Mutating a minibinder against a bacterial UPF0102 protein

The target is the bacterial UPF0102 protein SAMN02746066_01229.

Target sequence: MGEYNKRKIGSEKEKVAASYLINQGYSIVEMNFFSRNGEIDIIARDANYLVFVEVKYRKDQKLGFAVEAVNYGKMQSIIRTARYYMYSHGYAEDTPCRFDVVAIQGSEVSLIQNAFGQ

Starting binder sequence: SPPERVRESLRELLREGRALVESRGRLTPELENFVVRVLYRLAFLESDPEAARLSRELIEAAERRDAERIGRVLREIQDYLRSQ

All structures and outcomes described here are computed predictions, and none comes from an experiment.

1. The first variant applies A62S to the starting design, the initial incumbent, where A62 in helix 3 packs against the target's F65. A62S is predicted to be binding-neutral, and the incumbent stays. The serine loses F65 and only grazes the target's A66, which suggests that this small contact contributes little.

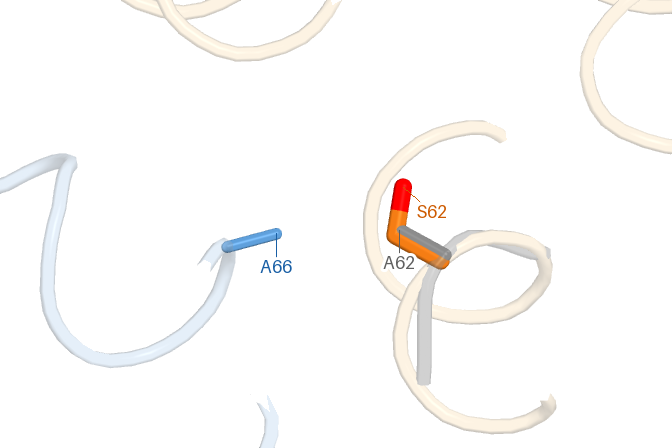
A62S near the target's A66, with the old binder laid onto the new pose, the old side chain in gray, the new one in orange and the target in blue. In every panel, a dashed line is a polar contact in that particular model; the text counts only contacts that most of the models share.

2. N33K changes a helix 2 residue that only brushes the target's strand residues L111 and I112. The resulting variant is predicted to bind more tightly than the incumbent and takes its place. K33 hydrogen-bonds to the backbone of L111 and packs against I112, probably because lysine is long enough to lay its carbon chain on one residue while its amine reaches the other. The gain comes even though the binder's R37 loses a hydrogen bond to the target's N114 backbone and the binder's A62 leaves the target's F65.

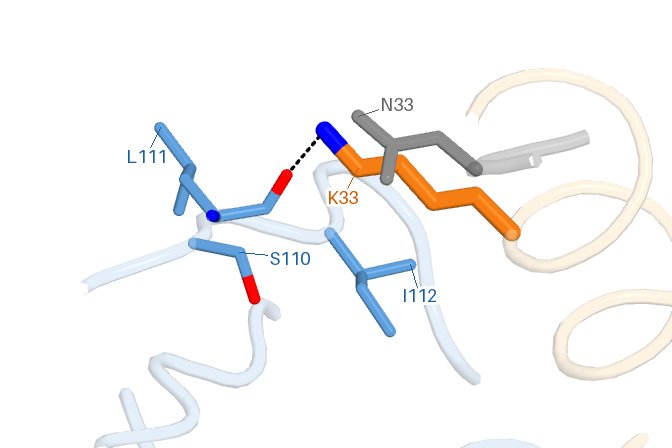
N33K beside the target's S110, L111 and I112.

3. With K33 carried forward, R41D reverses the charge of a helix 2 arginine that hydrogen-bonds to a target loop, at the backbone of N114 and A115 and the side chain of N114. The mutation is expected to weaken the complex greatly. No reliable bound arrangement emerges. Aspartate is short and its side chain cannot donate hydrogen bonds, so it presumably cannot take over arginine's role.

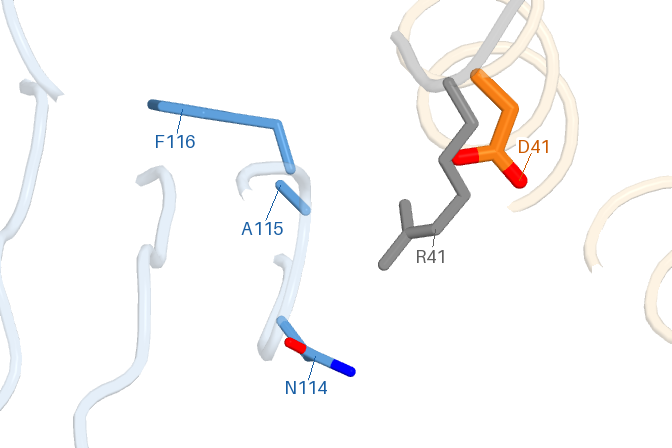
R41D with the target's N114, A115 and F116.

4. R41T puts a small, uncharged polar residue in place of the same loop-binding arginine. In the model, this strongly disfavors binding to the target. T41 finds no lasting contact, and its neighbors suffer too: the binder's K33 leaves the target's I112, while the binder's R37 loses its hold on the target's Q113 and N114. A negative charge is thus not needed for a large loss, and R41 may help seat this whole stretch of helix.

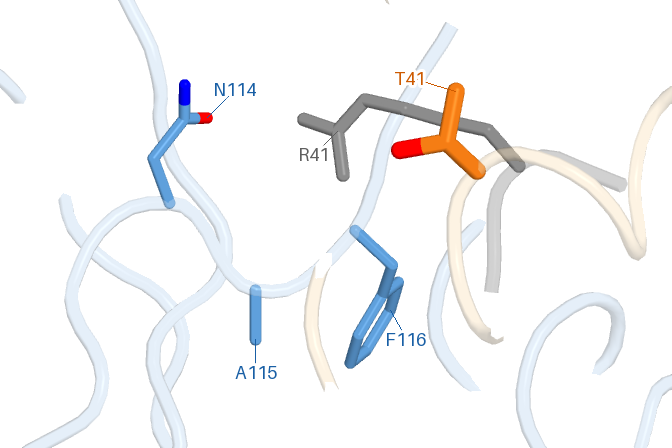
R41T with the target's N114, A115 and F116.

5. R37A trims another helix 2 arginine, which lies against the target's I112 and N114 and hydrogen-bonds to the backbone of Q113. Should R37A be adopted, the target is predicted to be held far more weakly. The binder can no longer be placed with confidence, plausibly because a methyl group supplies neither the long packing surface nor the hydrogen bond.

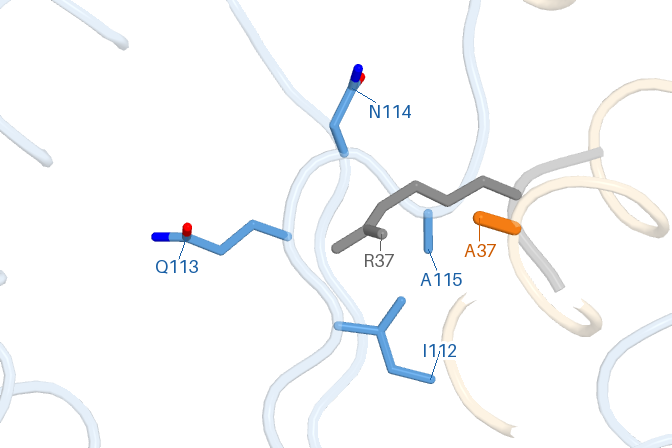
R37A with the target's I112, Q113, N114 and A115.

6. K33T shortens the binder lysine that bonds to the target's L111 backbone and rests on I112. Predicted binding after this mutation is reduced. T33 still packs against I112, but the backbone bond is gone, and the binder's R37 comes away from the target's N114. Packing on I112 alone appears to be too little to match lysine.

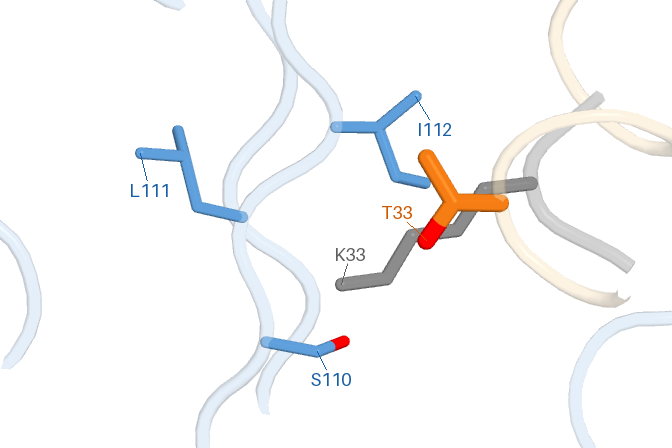
K33T beside the target's S110, L111 and I112.

7. R41H exchanges the binder arginine bonded to the target's N114 and A115 for a polar ring. R41H is a predicted loss for binding. H41 makes only glancing contact with A115, while the binder's R37 trades its packing on N114 for a hydrogen bond to that residue's backbone. Histidine can donate hydrogen bonds but probably lacks the reach needed here. The adjustment at R37 may be why the loss is milder than with aspartate or threonine.

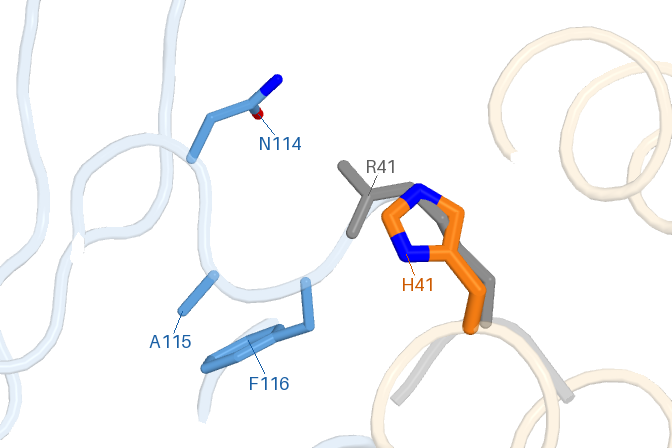
R41H with the target's N114, A115 and F116.

8. K33Y places an aromatic ring with a hydroxyl where the binder's lysine meets the target's L111 and I112. The result is modelled as a looser binder than the incumbent. Y33 packs against the target's S110 and I112 and hydrogen-bonds to S110, but the L111 backbone bond disappears, as does the packing of the binder's R37 on the target's N114. A hydrogen bond to a different partner apparently does not repay those losses.

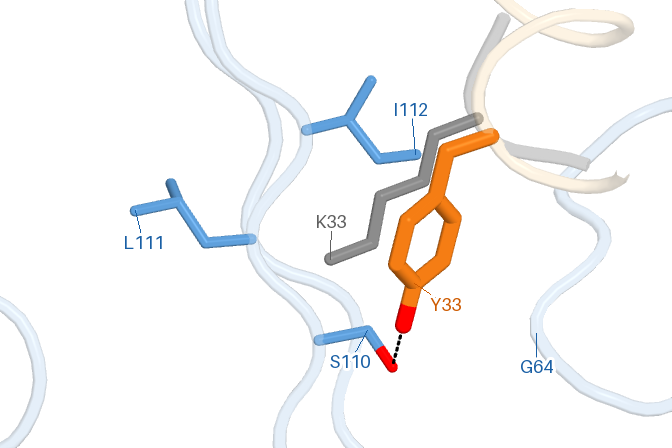
K33Y among the target's G64, S110, L111 and I112.

9. V36A shrinks a helix 2 valine that nestles against the target's F65, A66 and I112. The mutation is expected to weaken the complex. Of those partners, A36 keeps only F65. Valine's branched side chain probably bridges the nonpolar surface between the target's loop and strand, which alanine is too small to cover.

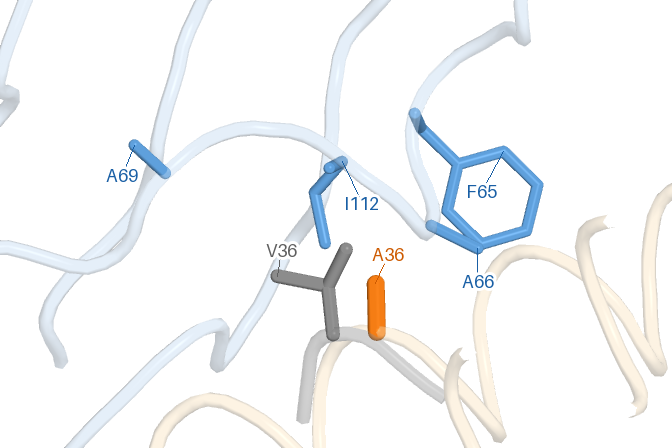
V36A among the target's F65, A66, A69 and I112.

10. E8A removes a negative charge from helix 1, at a position with no persistent target contact. It has a neutral influence on computed binding and is not kept. A8 does not engage the target either, as befits a position outside the interface. The binder's R41 loses its bond to the target's N114 backbone, so that particular bond may be dispensable while the arginine's others remain.

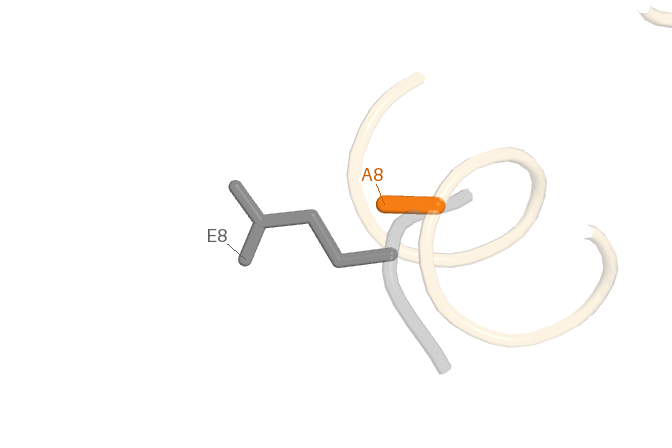
E8A, with no target residue close enough to be drawn.

11. R37N substitutes a short amide for the binder arginine that spans the target's I112, Q113 and N114. With R37N, the target is expected to be held much more weakly. The prediction settles on no dependable pose. Asparagine can donate hydrogen bonds, so the likely deficit is arginine's length, its charge or both.

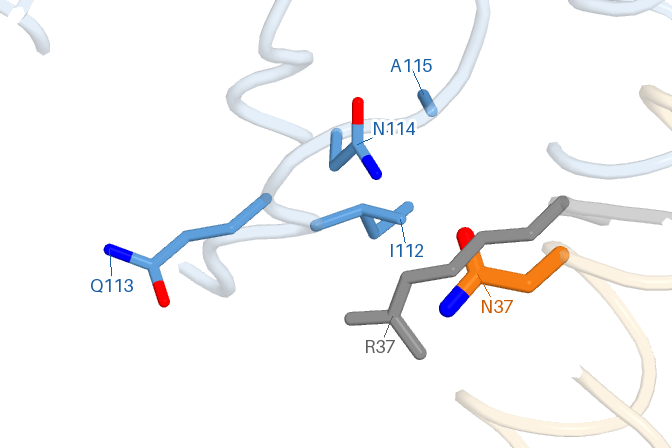
R37N with the target's I112, Q113, N114 and A115.

12. R37S offers a small hydroxyl in place of that same arginine and its bond to the target's Q113 backbone. Modelled binding after R37S is sharply reduced. Again the binder's placement is uncertain, so no new contacts can be trusted. Alanine, asparagine and serine together suggest that a short neutral side chain cannot serve here, whether polar or not.

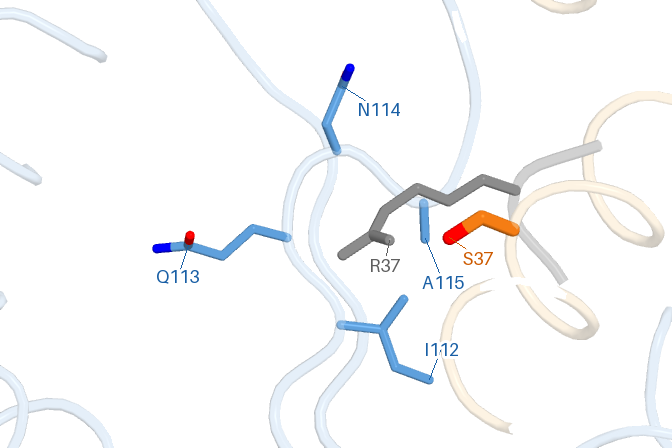
R37S with the target's I112, Q113, N114 and A115.

13. E32Y alters a helix 2 glutamate that only skims the target's F65. E32Y is a computed loss for binding. Y32 does pack against F65, but the binder shifts on the target, and its R41 loses the bond to the target's N114 backbone. Since that bond also vanishes with E8A at no evident cost, the likelier explanation is that making room for the ring disturbs the overall fit.

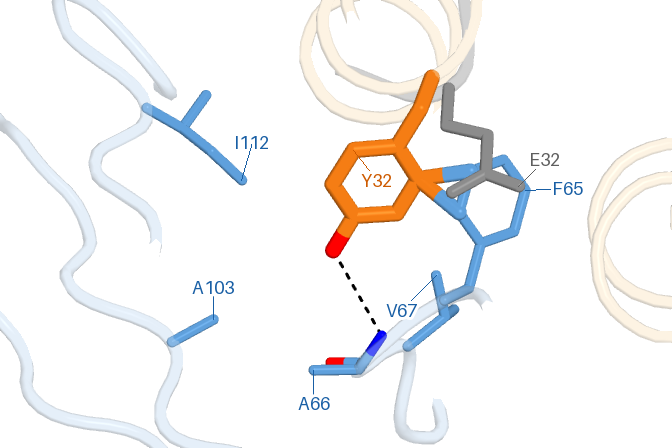
E32Y among the target's F65, A66, V67, A103 and I112.

14. R41M keeps a long, flexible side chain but removes the charged tip through which the binder's R41 bonds to the target's N114 and A115. This variant is predicted to be a far looser binder than the incumbent. It yields no well-defined complex. Taken with the other substitutions here, this implies that the position needs both reach and hydrogen-bond donors, perhaps with positive charge as well.

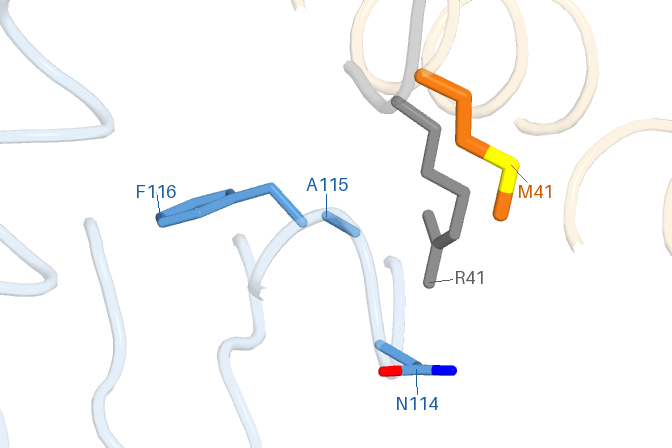
R41M with the target's N114, A115 and F116.

15. Y40K replaces a helix 2 tyrosine that sits against the target's A69, M75, A115 and F116 and hydrogen-bonds to the A69 backbone. The mutation is expected to weaken the complex severely. No trustworthy binding mode is found. The ring probably fills a largely hydrophobic hollow, where lysine would cover less surface and bury a charge.

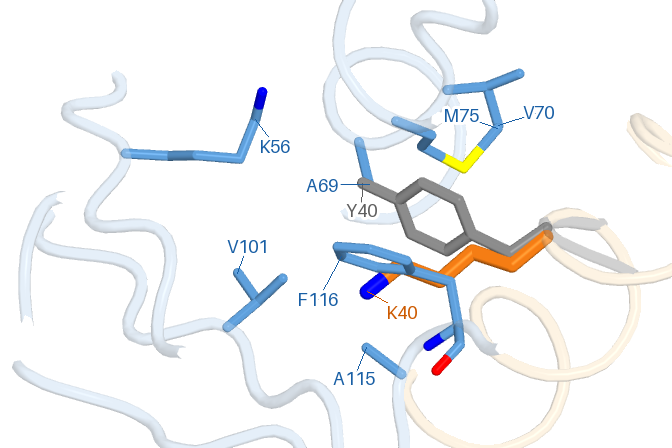
Y40K, with the variant laid onto the earlier design's pose, among the target's K56, A69, V70, M75, V101, A115 and F116.

16. K33E reverses the charge of the binder residue that engages the target's L111 backbone and I112. This change within the binding region is predicted to disfavor binding. E33 scarcely reaches L111, and the binder's R37 again loses its packing on the target's N114. A carboxylate cannot donate a hydrogen bond to a backbone carbonyl, which probably accounts for part of the loss.

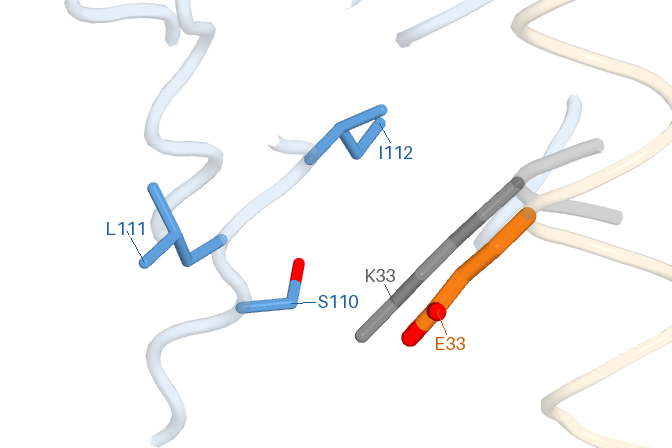
K33E beside the target's S110, L111 and I112.

17. K33F puts a purely hydrophobic ring in place of the same lysine on the target's L111 and I112. Should K33F be adopted, the modelled hold on the target becomes far weaker. F33 lies against the target's S110 and I112 without hydrogen bonding. Every alternative to lysine here lacks the L111 backbone bond, pointing to a shared cause, although the contacts do not explain why phenylalanine fares so much worse than the other replacements.

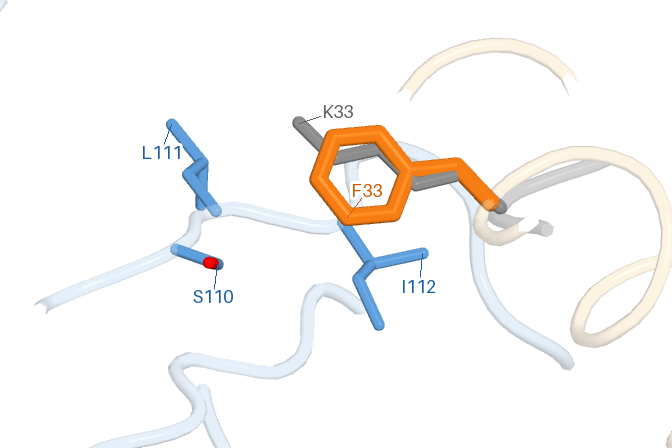
K33F beside the target's S110, L111 and I112.

18. E46R reverses the charge of a binder loop residue that packs against Y72 in a target helix. Predicted binding after E46R is improved, and this variant, carrying K33 and R46, becomes the incumbent. R46 packs against the same tyrosine, so the contacts alone do not explain the gain. One possibility is that the electron-rich ring favors arginine's flat, positive guanidinium group over a carboxylate.

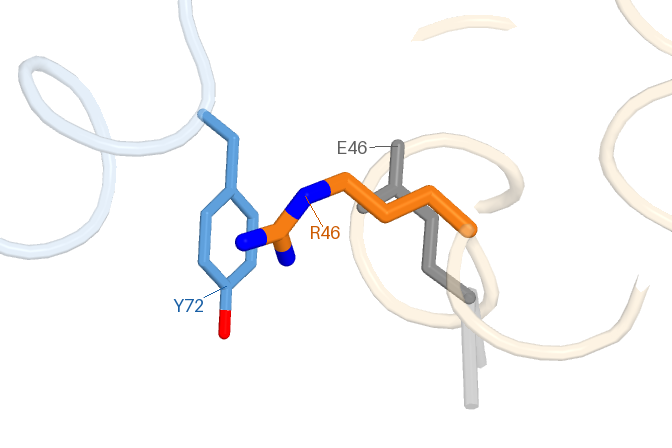
E46R beside the target's Y72.

19. L39I changes the branching of a helix 2 side chain that lightly touches the target's V70. L39I is a predicted gain for binding and joins K33 and R46 in the incumbent. I39 touches V70 just as lightly, but the binder's R37 now also packs against the target's A115. The benefit may therefore be indirect, arising from a subtle change in how the helix sits.

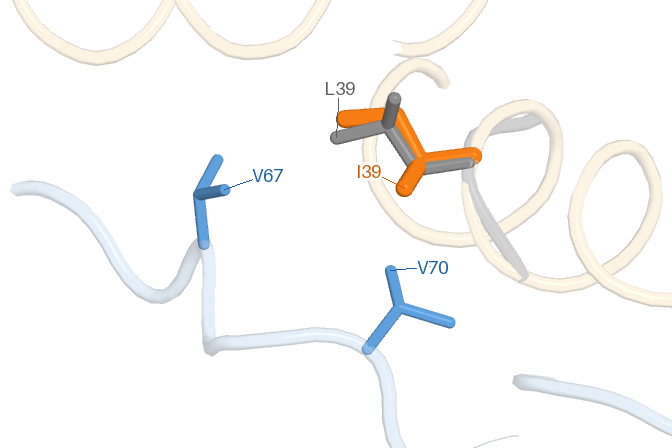
L39I near the target's V67 and V70.

The best design overall combines N33K, L39I and E46R. It is predicted to bind far better than the starting design, and its interface is modelled with confidence.

Final binder sequence: SPPERVRESLRELLREGRALVESRGRLTPELEKFVVRVIYRLAFLRSDPEAARLSRELIEAAERRDAERIGRVLREIQDYLRSQ

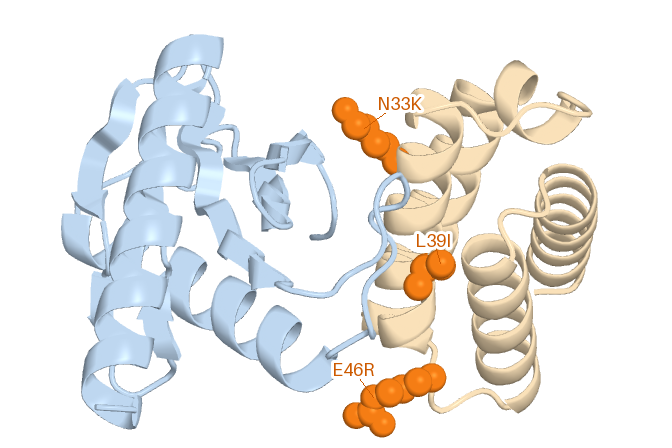
The whole final complex, with the target in pale blue, the binder in pale orange and the side chains changed by N33K, L39I and E46R as orange spheres.

Against this target, the predictions favor a binder whose helix 2 presents long, positively charged hydrogen-bond donors to the target's backbone from L111 to A115. The binder's K33 reaches L111, R37 reaches Q113, and R41 reaches N114 and A115. Beside them, the predictions favor nonpolar bulk: an aromatic Y40 against the target's V70, M75, A115 and F116, and valine rather than alanine at binder position 36, against the target's I112.

Around this core, arginine is preferred to glutamate at binder position 46, next to the target's Y72, and isoleucine to leucine at position 39. The binder's F44 covers the target's Y72, M75 and I79, and its L27 meets the target's F65, though neither is tested by mutation. Binder positions 8 and 62 tolerate the changes tried. The changes to avoid, by these predictions, are replacing R37 or R41 with shorter or nonpolar residues, giving up K33's backbone bond for other contacts, putting a charged chain in place of Y40, shrinking V36, and adding a ring at position 32 that gains local packing but shifts the whole binder.